Interviewer: The target is a LysM domain-containing protein from Micrococcales: MHPPAPVARLVTGPSAPASTEVVVHRGDSLWTIARRDLGPGATDTEVAAAWPHWYAANRDVIGPDPDLLRPGQRLRAPVGAHP

The starting binder is a nanobody: QVQLVESGGGSVQAGGSLRLSCVASGDTDSILVVGWFRQAPGKEREGVAALIIVVGETYYADSVKGRFTVSLDNAKNTVYLQMNSLKPEDTALYYCAAWVFAPGRDGRRAGKRYWGQGTQVTVSA

Structure prediction before any mutation:
């Protein structure tokens, strides 16, 4: 099993703002949330590489099924290493 | 296309151990997340464990944490669920599921999901 190509974007700084949260809207999936976070130029390859990181960062809120999001859930954006 | 086949189920007494296998075939390089689920009679299916392959992180339900361990043998395209200290409430049909690199239609899923047919685990008192 091989992961998809790594995301090539350079992210400045290791810390994300403490208040970065996304609220799940009706019809959202981790795919749509990841695409929205990456912006309008994101490729399917970039989105596919990103959504598992959203799941990892929020697995305690989401639970064991990455497809079971509920409207109103608050998810944290995945971040690089924090000091 | 991905196919998943579970094996390793059976009957054991409480306190015993079993190891389940989930063998993947087809486009296995596209697999991003593997999950183990279970469904006991009269209950809803519940998640047991997940392996997020791209980041190497695992998740365990509180009811099994410390007793169950997920591992991957990538050379065999096999994910294992080692189940120790089994209890009667662990009795269920166990399934593996895989999420693959492919967008859901119109982005409604994180990715395309495939299920195995399940393997029965029965734990007697």

Where do they meet?

Designer: On a target surface that includes helical Trp31, Trp51, Pro52, Tyr55 and Arg59, and a loop carrying Pro64, Asp65 and Asp67. Numbering runs sequentially along each chain, without an antibody scheme. Every structure and outcome here is computed, and none is confirmed by experiment. Each variant is compared with the reference, the best design so far.

Interviewer: Would D29S/I52V/A110P strengthen the binder's grip?

Designer: No, it is predicted to weaken it. In CDR3, the backbone of Ala110 hydrogen-bonds to target Trp51 and Asp67. Proline, which has no backbone NH, packs there but loses both bonds. That is a plausible cause, though not isolated. Binder Val52 keeps the isoleucine's partners, and position 29 gives up only marginal contact.

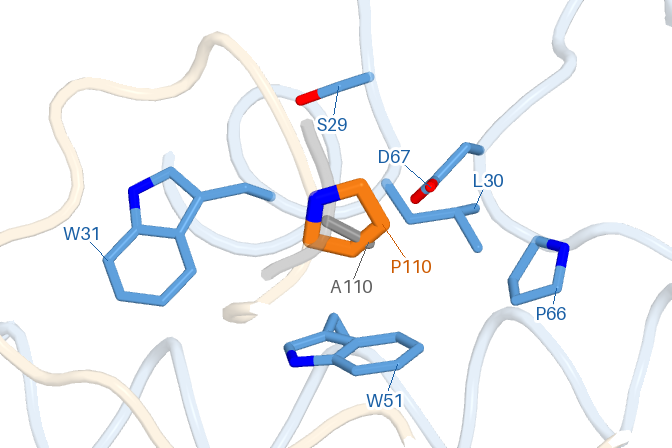
A110P near target Leu30, Trp51 and Asp67, with the old side chain gray, the new one orange and target residues blue. The close-ups each come from a single predicted structure, whose polar contacts are dashed; the text counts only contacts that most of the models share.

Interviewer: Does R108K/A110I make the binder stickier?

Designer: No, less sticky in the prediction. Binder position 108 only grazes the target with either residue. Isoleucine at 110 touches more of the target, including Leu30, Trp31 and Pro66, but loses the backbone bond to Asp67. The extra packing may not repay that loss.

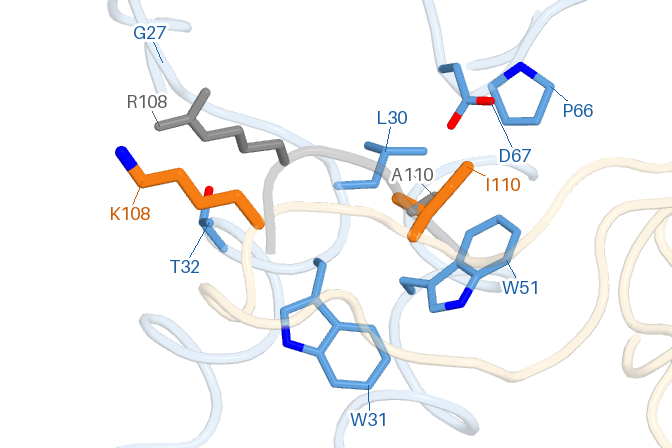
R108K/A110I with target Gly27, Trp31, Trp51 and Asp67.

Interviewer: What is your verdict on S30R: a help, a hindrance or neither?

Designer: Neither, as modelled. This CDR1 position makes no lasting target contact as serine or arginine, so the starting design remains the reference.

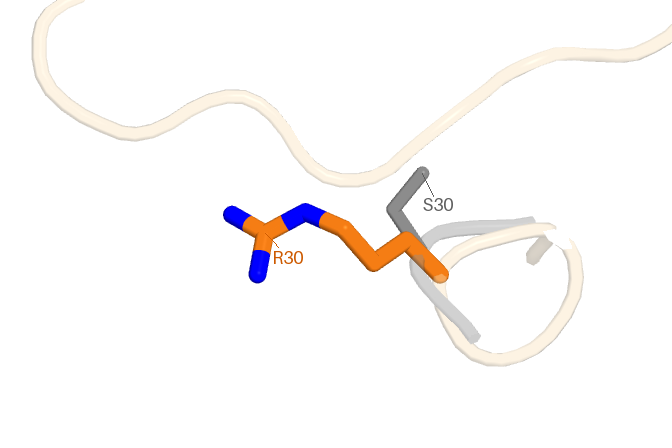
S30R, with no target residue close enough to draw.

Interviewer: Does binding get worse or better with A110Y?

Designer: Worse, by the prediction. The binder cannot be placed reliably, so there are no new contacts to interpret. Tyrosine may be too bulky where alanine nestles against target Trp51.

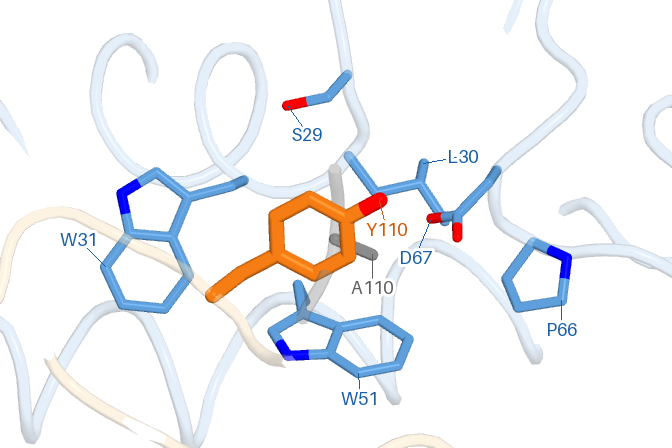
A110Y laid onto the earlier pose, beside target Trp31, Trp51 and Asp67.

Interviewer: Would D106P tighten the grip?

Designer: Yes, predicted binding strengthens. The CDR3 aspartate has no steady partner, whereas proline rests against target Trp31. Proline rings suit aromatic faces and can stiffen loops, which may outweigh the loss of binder Gly107's backbone bond to target Ser29. This variant becomes the reference.

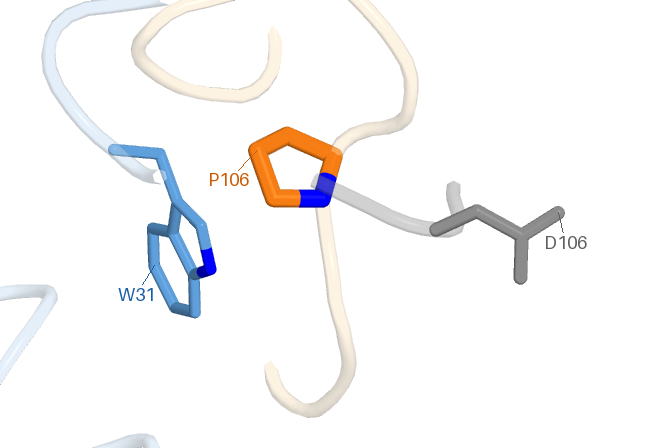
D106P beside target Trp31, with the old binder laid onto the new pose.

Interviewer: Is the binder stickier with R113K?

Designer: No, it is computed to be about equally sticky. Lysine preserves this CDR3 position's salt bridge to target Asp67, suggesting that either positive side chain serves. The reference keeps arginine.

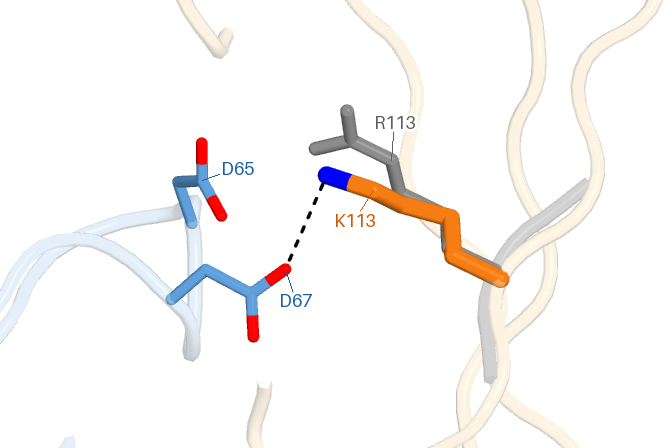
R113K with target Asp65 and Asp67.

Interviewer: Is R113E a help, a hindrance or neither?

Designer: A large predicted hindrance. No dependable pose emerges, but glutamate would replace the salt bridge to target Asp67 with a negative charge facing an acidic loop. Repulsion is a reasonable inference.

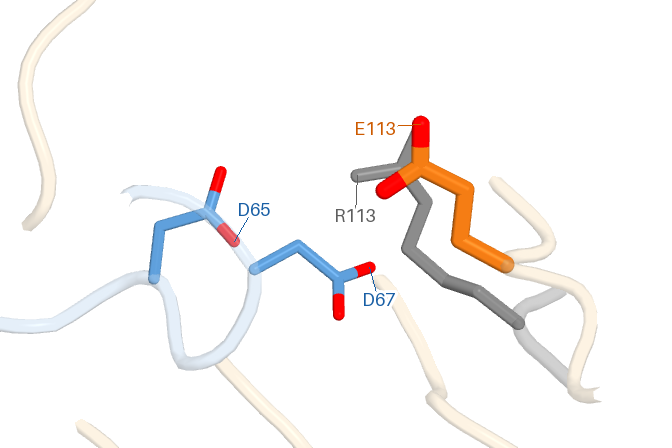
R113E with target Asp65 and Asp67.

Interviewer: Is binding worse or better with L32N/Y59L?

Designer: Better, the prediction says. In CDR1, Asn32 retains contact with target Trp51 and Pro52 and adds a hydrogen bond to the backbone of Ala48. In CDR2, Leu59 keeps the tyrosine's contacts with target Arg59, Gly63 and Pro64 and also reaches Tyr55. Either the bond or the added nonpolar packing could be responsible, and both mutations enter the reference.

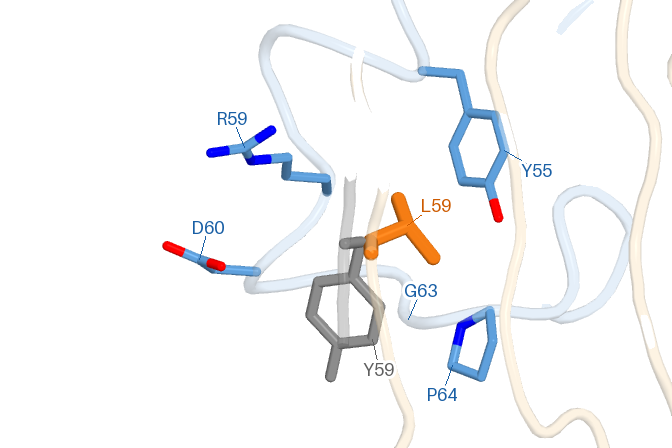
Y59L among target Tyr55, Arg59, Gly63 and Pro64.

Interviewer: Would F101L/R109D strengthen the hold on the target?

Designer: No, the modelled hold weakens. Binder Phe101 spans target Asp44, Thr45 and Ala48, while leucine reaches only Ala48. Binder Arg109 lies against target Asp67 and bonds through its backbone to Ser29. Aspartate does neither, perhaps repelled by that acidic neighbour. Binder Pro106 also leaves target Trp31, and the cost cannot be divided between the mutations.

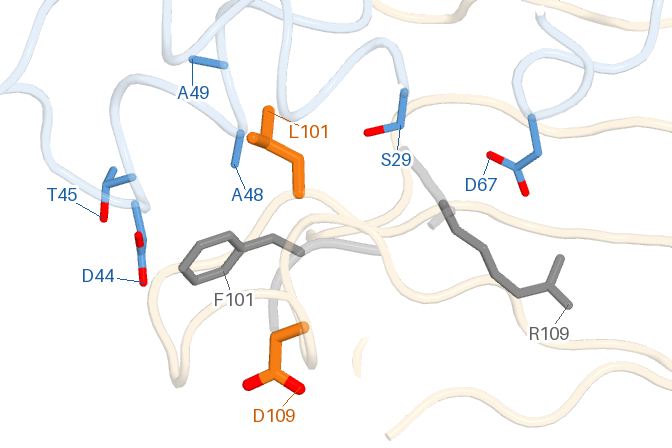
F101L/R109D with target Ser29, Asp44, Thr45, Ala48 and Asp67.

Interviewer: Does S30R make the current reference stickier?

Designer: No, expected stickiness is about the same. Binder position 30 still has no stable partner. A salt bridge appears between binder Arg105 and target Asp44 without evident benefit, and the reference is unchanged.

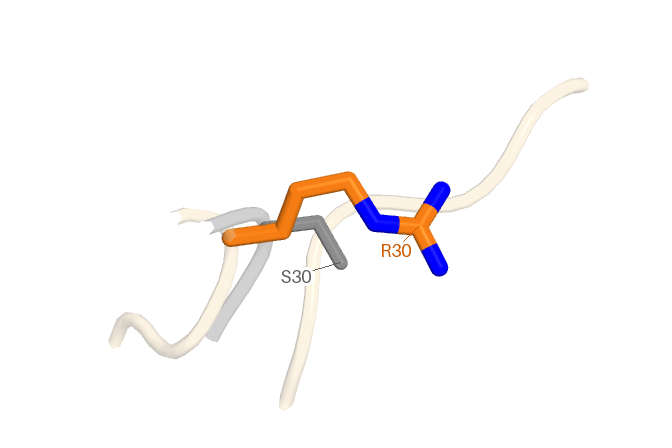
S30R, with no target residue within drawing range.

Interviewer: Does V55I/R113P help, hinder or do neither?

Designer: It greatly hinders predicted binding. Either residue at binder position 55 just brushes target His53 and Ala56, but proline at 113 gives up the salt bridge to target Asp67. The pose shifts, and binder Arg109 loses its contacts too. The missing charge is the likelier cause, possibly alongside backbone strain, though neither mutation appears alone.

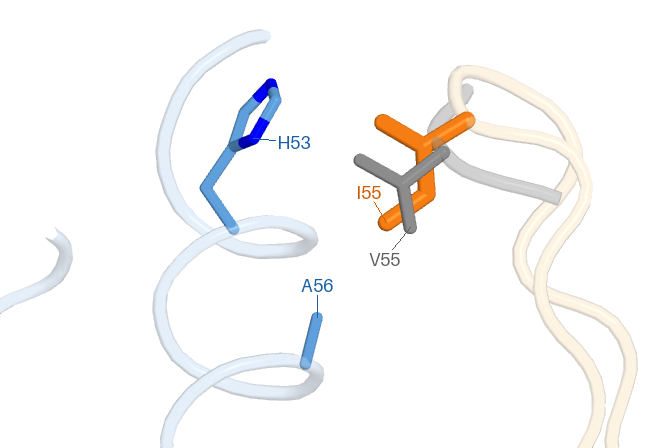
V55I beside target His53 and Ala56.

Interviewer: Does L59G/R105M/R113K leave binding worse or better?

Designer: Far worse, as computed. Glycine removes the side chain lying across target Tyr55, Arg59, Gly63 and Pro64, and methionine at 105 loses faint contacts with target Trp31 and Thr32. Binder Lys113 keeps the salt bridge and is about neutral alone, so I suspect the lost leucine most.

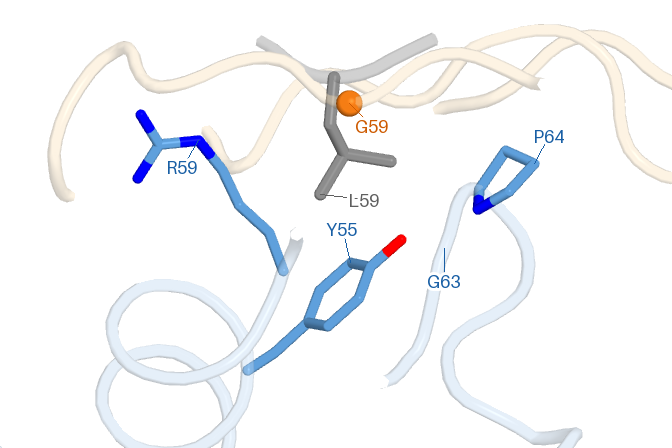
L59G among target Tyr55, Arg59, Gly63 and Pro64.

Interviewer: Would A102E strengthen the grip?

Designer: No, predicted binding stays roughly where it is. Neither residue at this CDR3 position engages the target consistently. The reference still carries just L32N/Y59L/D106P.

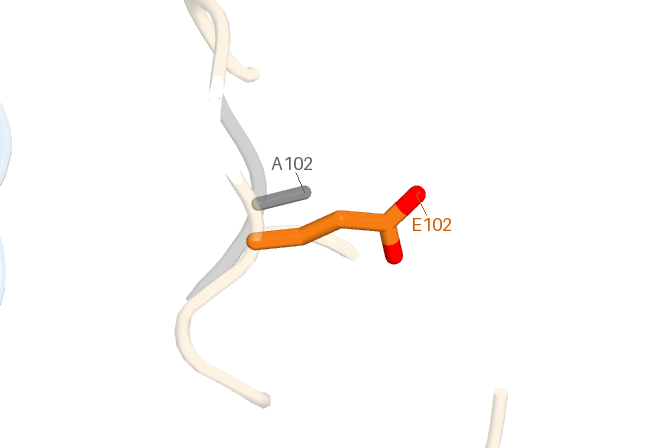
A102E, with no target residue near enough to show.

Interviewer: Does S30R/N32L/G107T make the binder stickier?

Designer: Yes, stickier in the prediction, and it becomes the reference. Binder Gly107 only skims target Ser29, whereas threonine makes a backbone bond to it and leans on Trp31. That target ring also gains binder Phe101 while losing Pro106. Restoring binder Leu32 keeps target Trp51 but drops Pro52 and the Ala48 bond, and binder Arg30 remains unengaged. The contacts point toward G107T, but no variant isolates it.

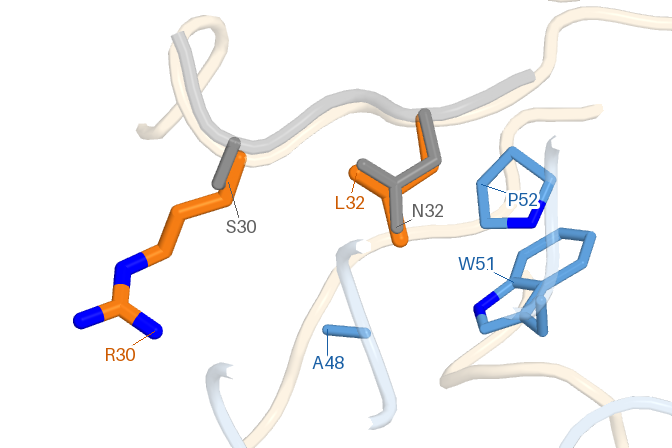
S30R/N32L with target Ala48, Trp51 and Pro52.

Interviewer: What is your verdict on A110N: help, hindrance or neither?

Designer: Neither, really, as modelled, so alanine stays. Asparagine lacks alanine's backbone bonds but still touches target Trp51, and it hydrogen-bonds to Asp67 and the backbones of Leu30, Trp31 and Pro66. Nearby, binder Gly104, Thr107 and Arg109 lose backbone bonds while Thr107 and Arg108 form new ones. Gains and losses may cancel.

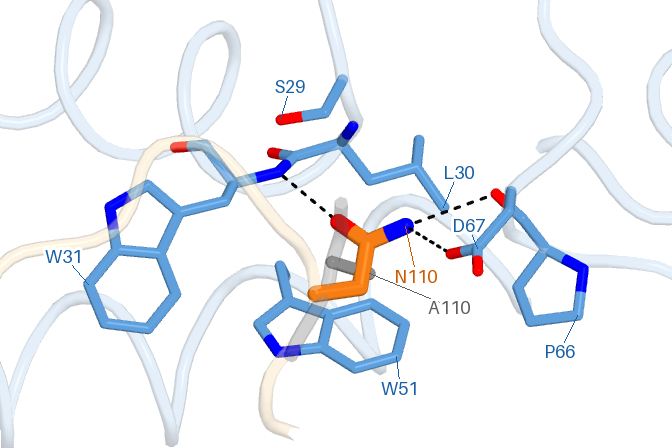
A110N among target Leu30, Trp31, Trp51, Pro66 and Asp67.

Interviewer: Does binding get worse or better with G104Y?

Designer: Most likely neither, going by the prediction. The mutation trades glycine's backbone bond to target Asp44 for packing against Trp31. Binder Pro106 regains that ring while Phe101 loses it, which looks like an even exchange. The reference keeps glycine.

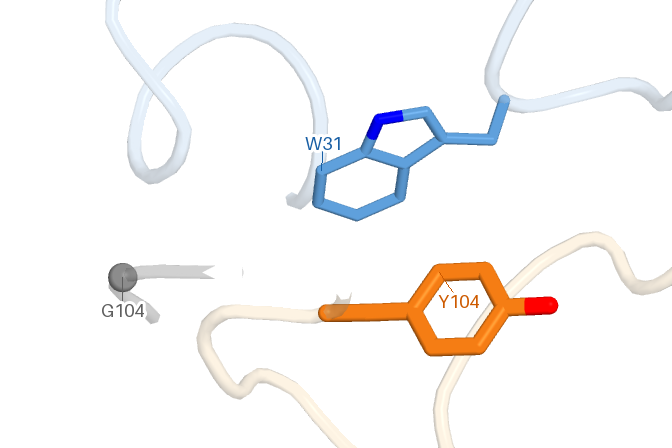
G104Y beside target Trp31, with the old binder laid onto the new pose.

Interviewer: Which design is best overall?

Designer: The one carrying S30R/Y59L/D106P/G107T, with position 32 back to leucine. Its predicted binding is far better than the starting design's, and its interface is modelled with confidence: QVQLVESGGGSVQAGGSLRLSCVASGDTDRILVVGWFRQAPGKEREGVAALIIVVGETLYADSVKGRFTVSLDNAKNTVYLQMNSLKPEDTALYYCAAWVFAPGRPTRRAGKRYWGQGTQVTVSA

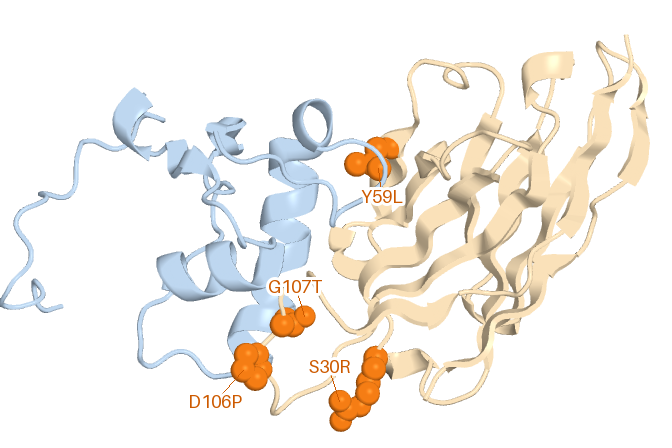
The whole final complex, with the target pale blue, the binder pale orange and side chains that differ from the start as orange spheres.

Interviewer: What does this target want from a binder?

Designer: The predictions favor a CDR3 gathered around target Asp67, with arginine or lysine at binder position 113, Arg109 alongside, and hydrogen bonds from Trp99 and position 110. Alanine suits 110, and asparagine is tolerated. They also favor nonpolar packing: binder Leu59 against target Tyr55 and Pro64, Leu32 and Val33 against target Trp51, and Phe101 along the target helix bearing Ala48. Near target Trp31, they favor a binder loop with Pro106 and probably Thr107.

They disfavor glutamate at binder position 113 and tyrosine at 110. Combined mutations also argue, less directly, against proline at either position, isoleucine at 110, glycine at 59, and leucine at 101 together with aspartate at 109. Adding charge at 30 or 102, away from the interface, makes little predicted difference on its own.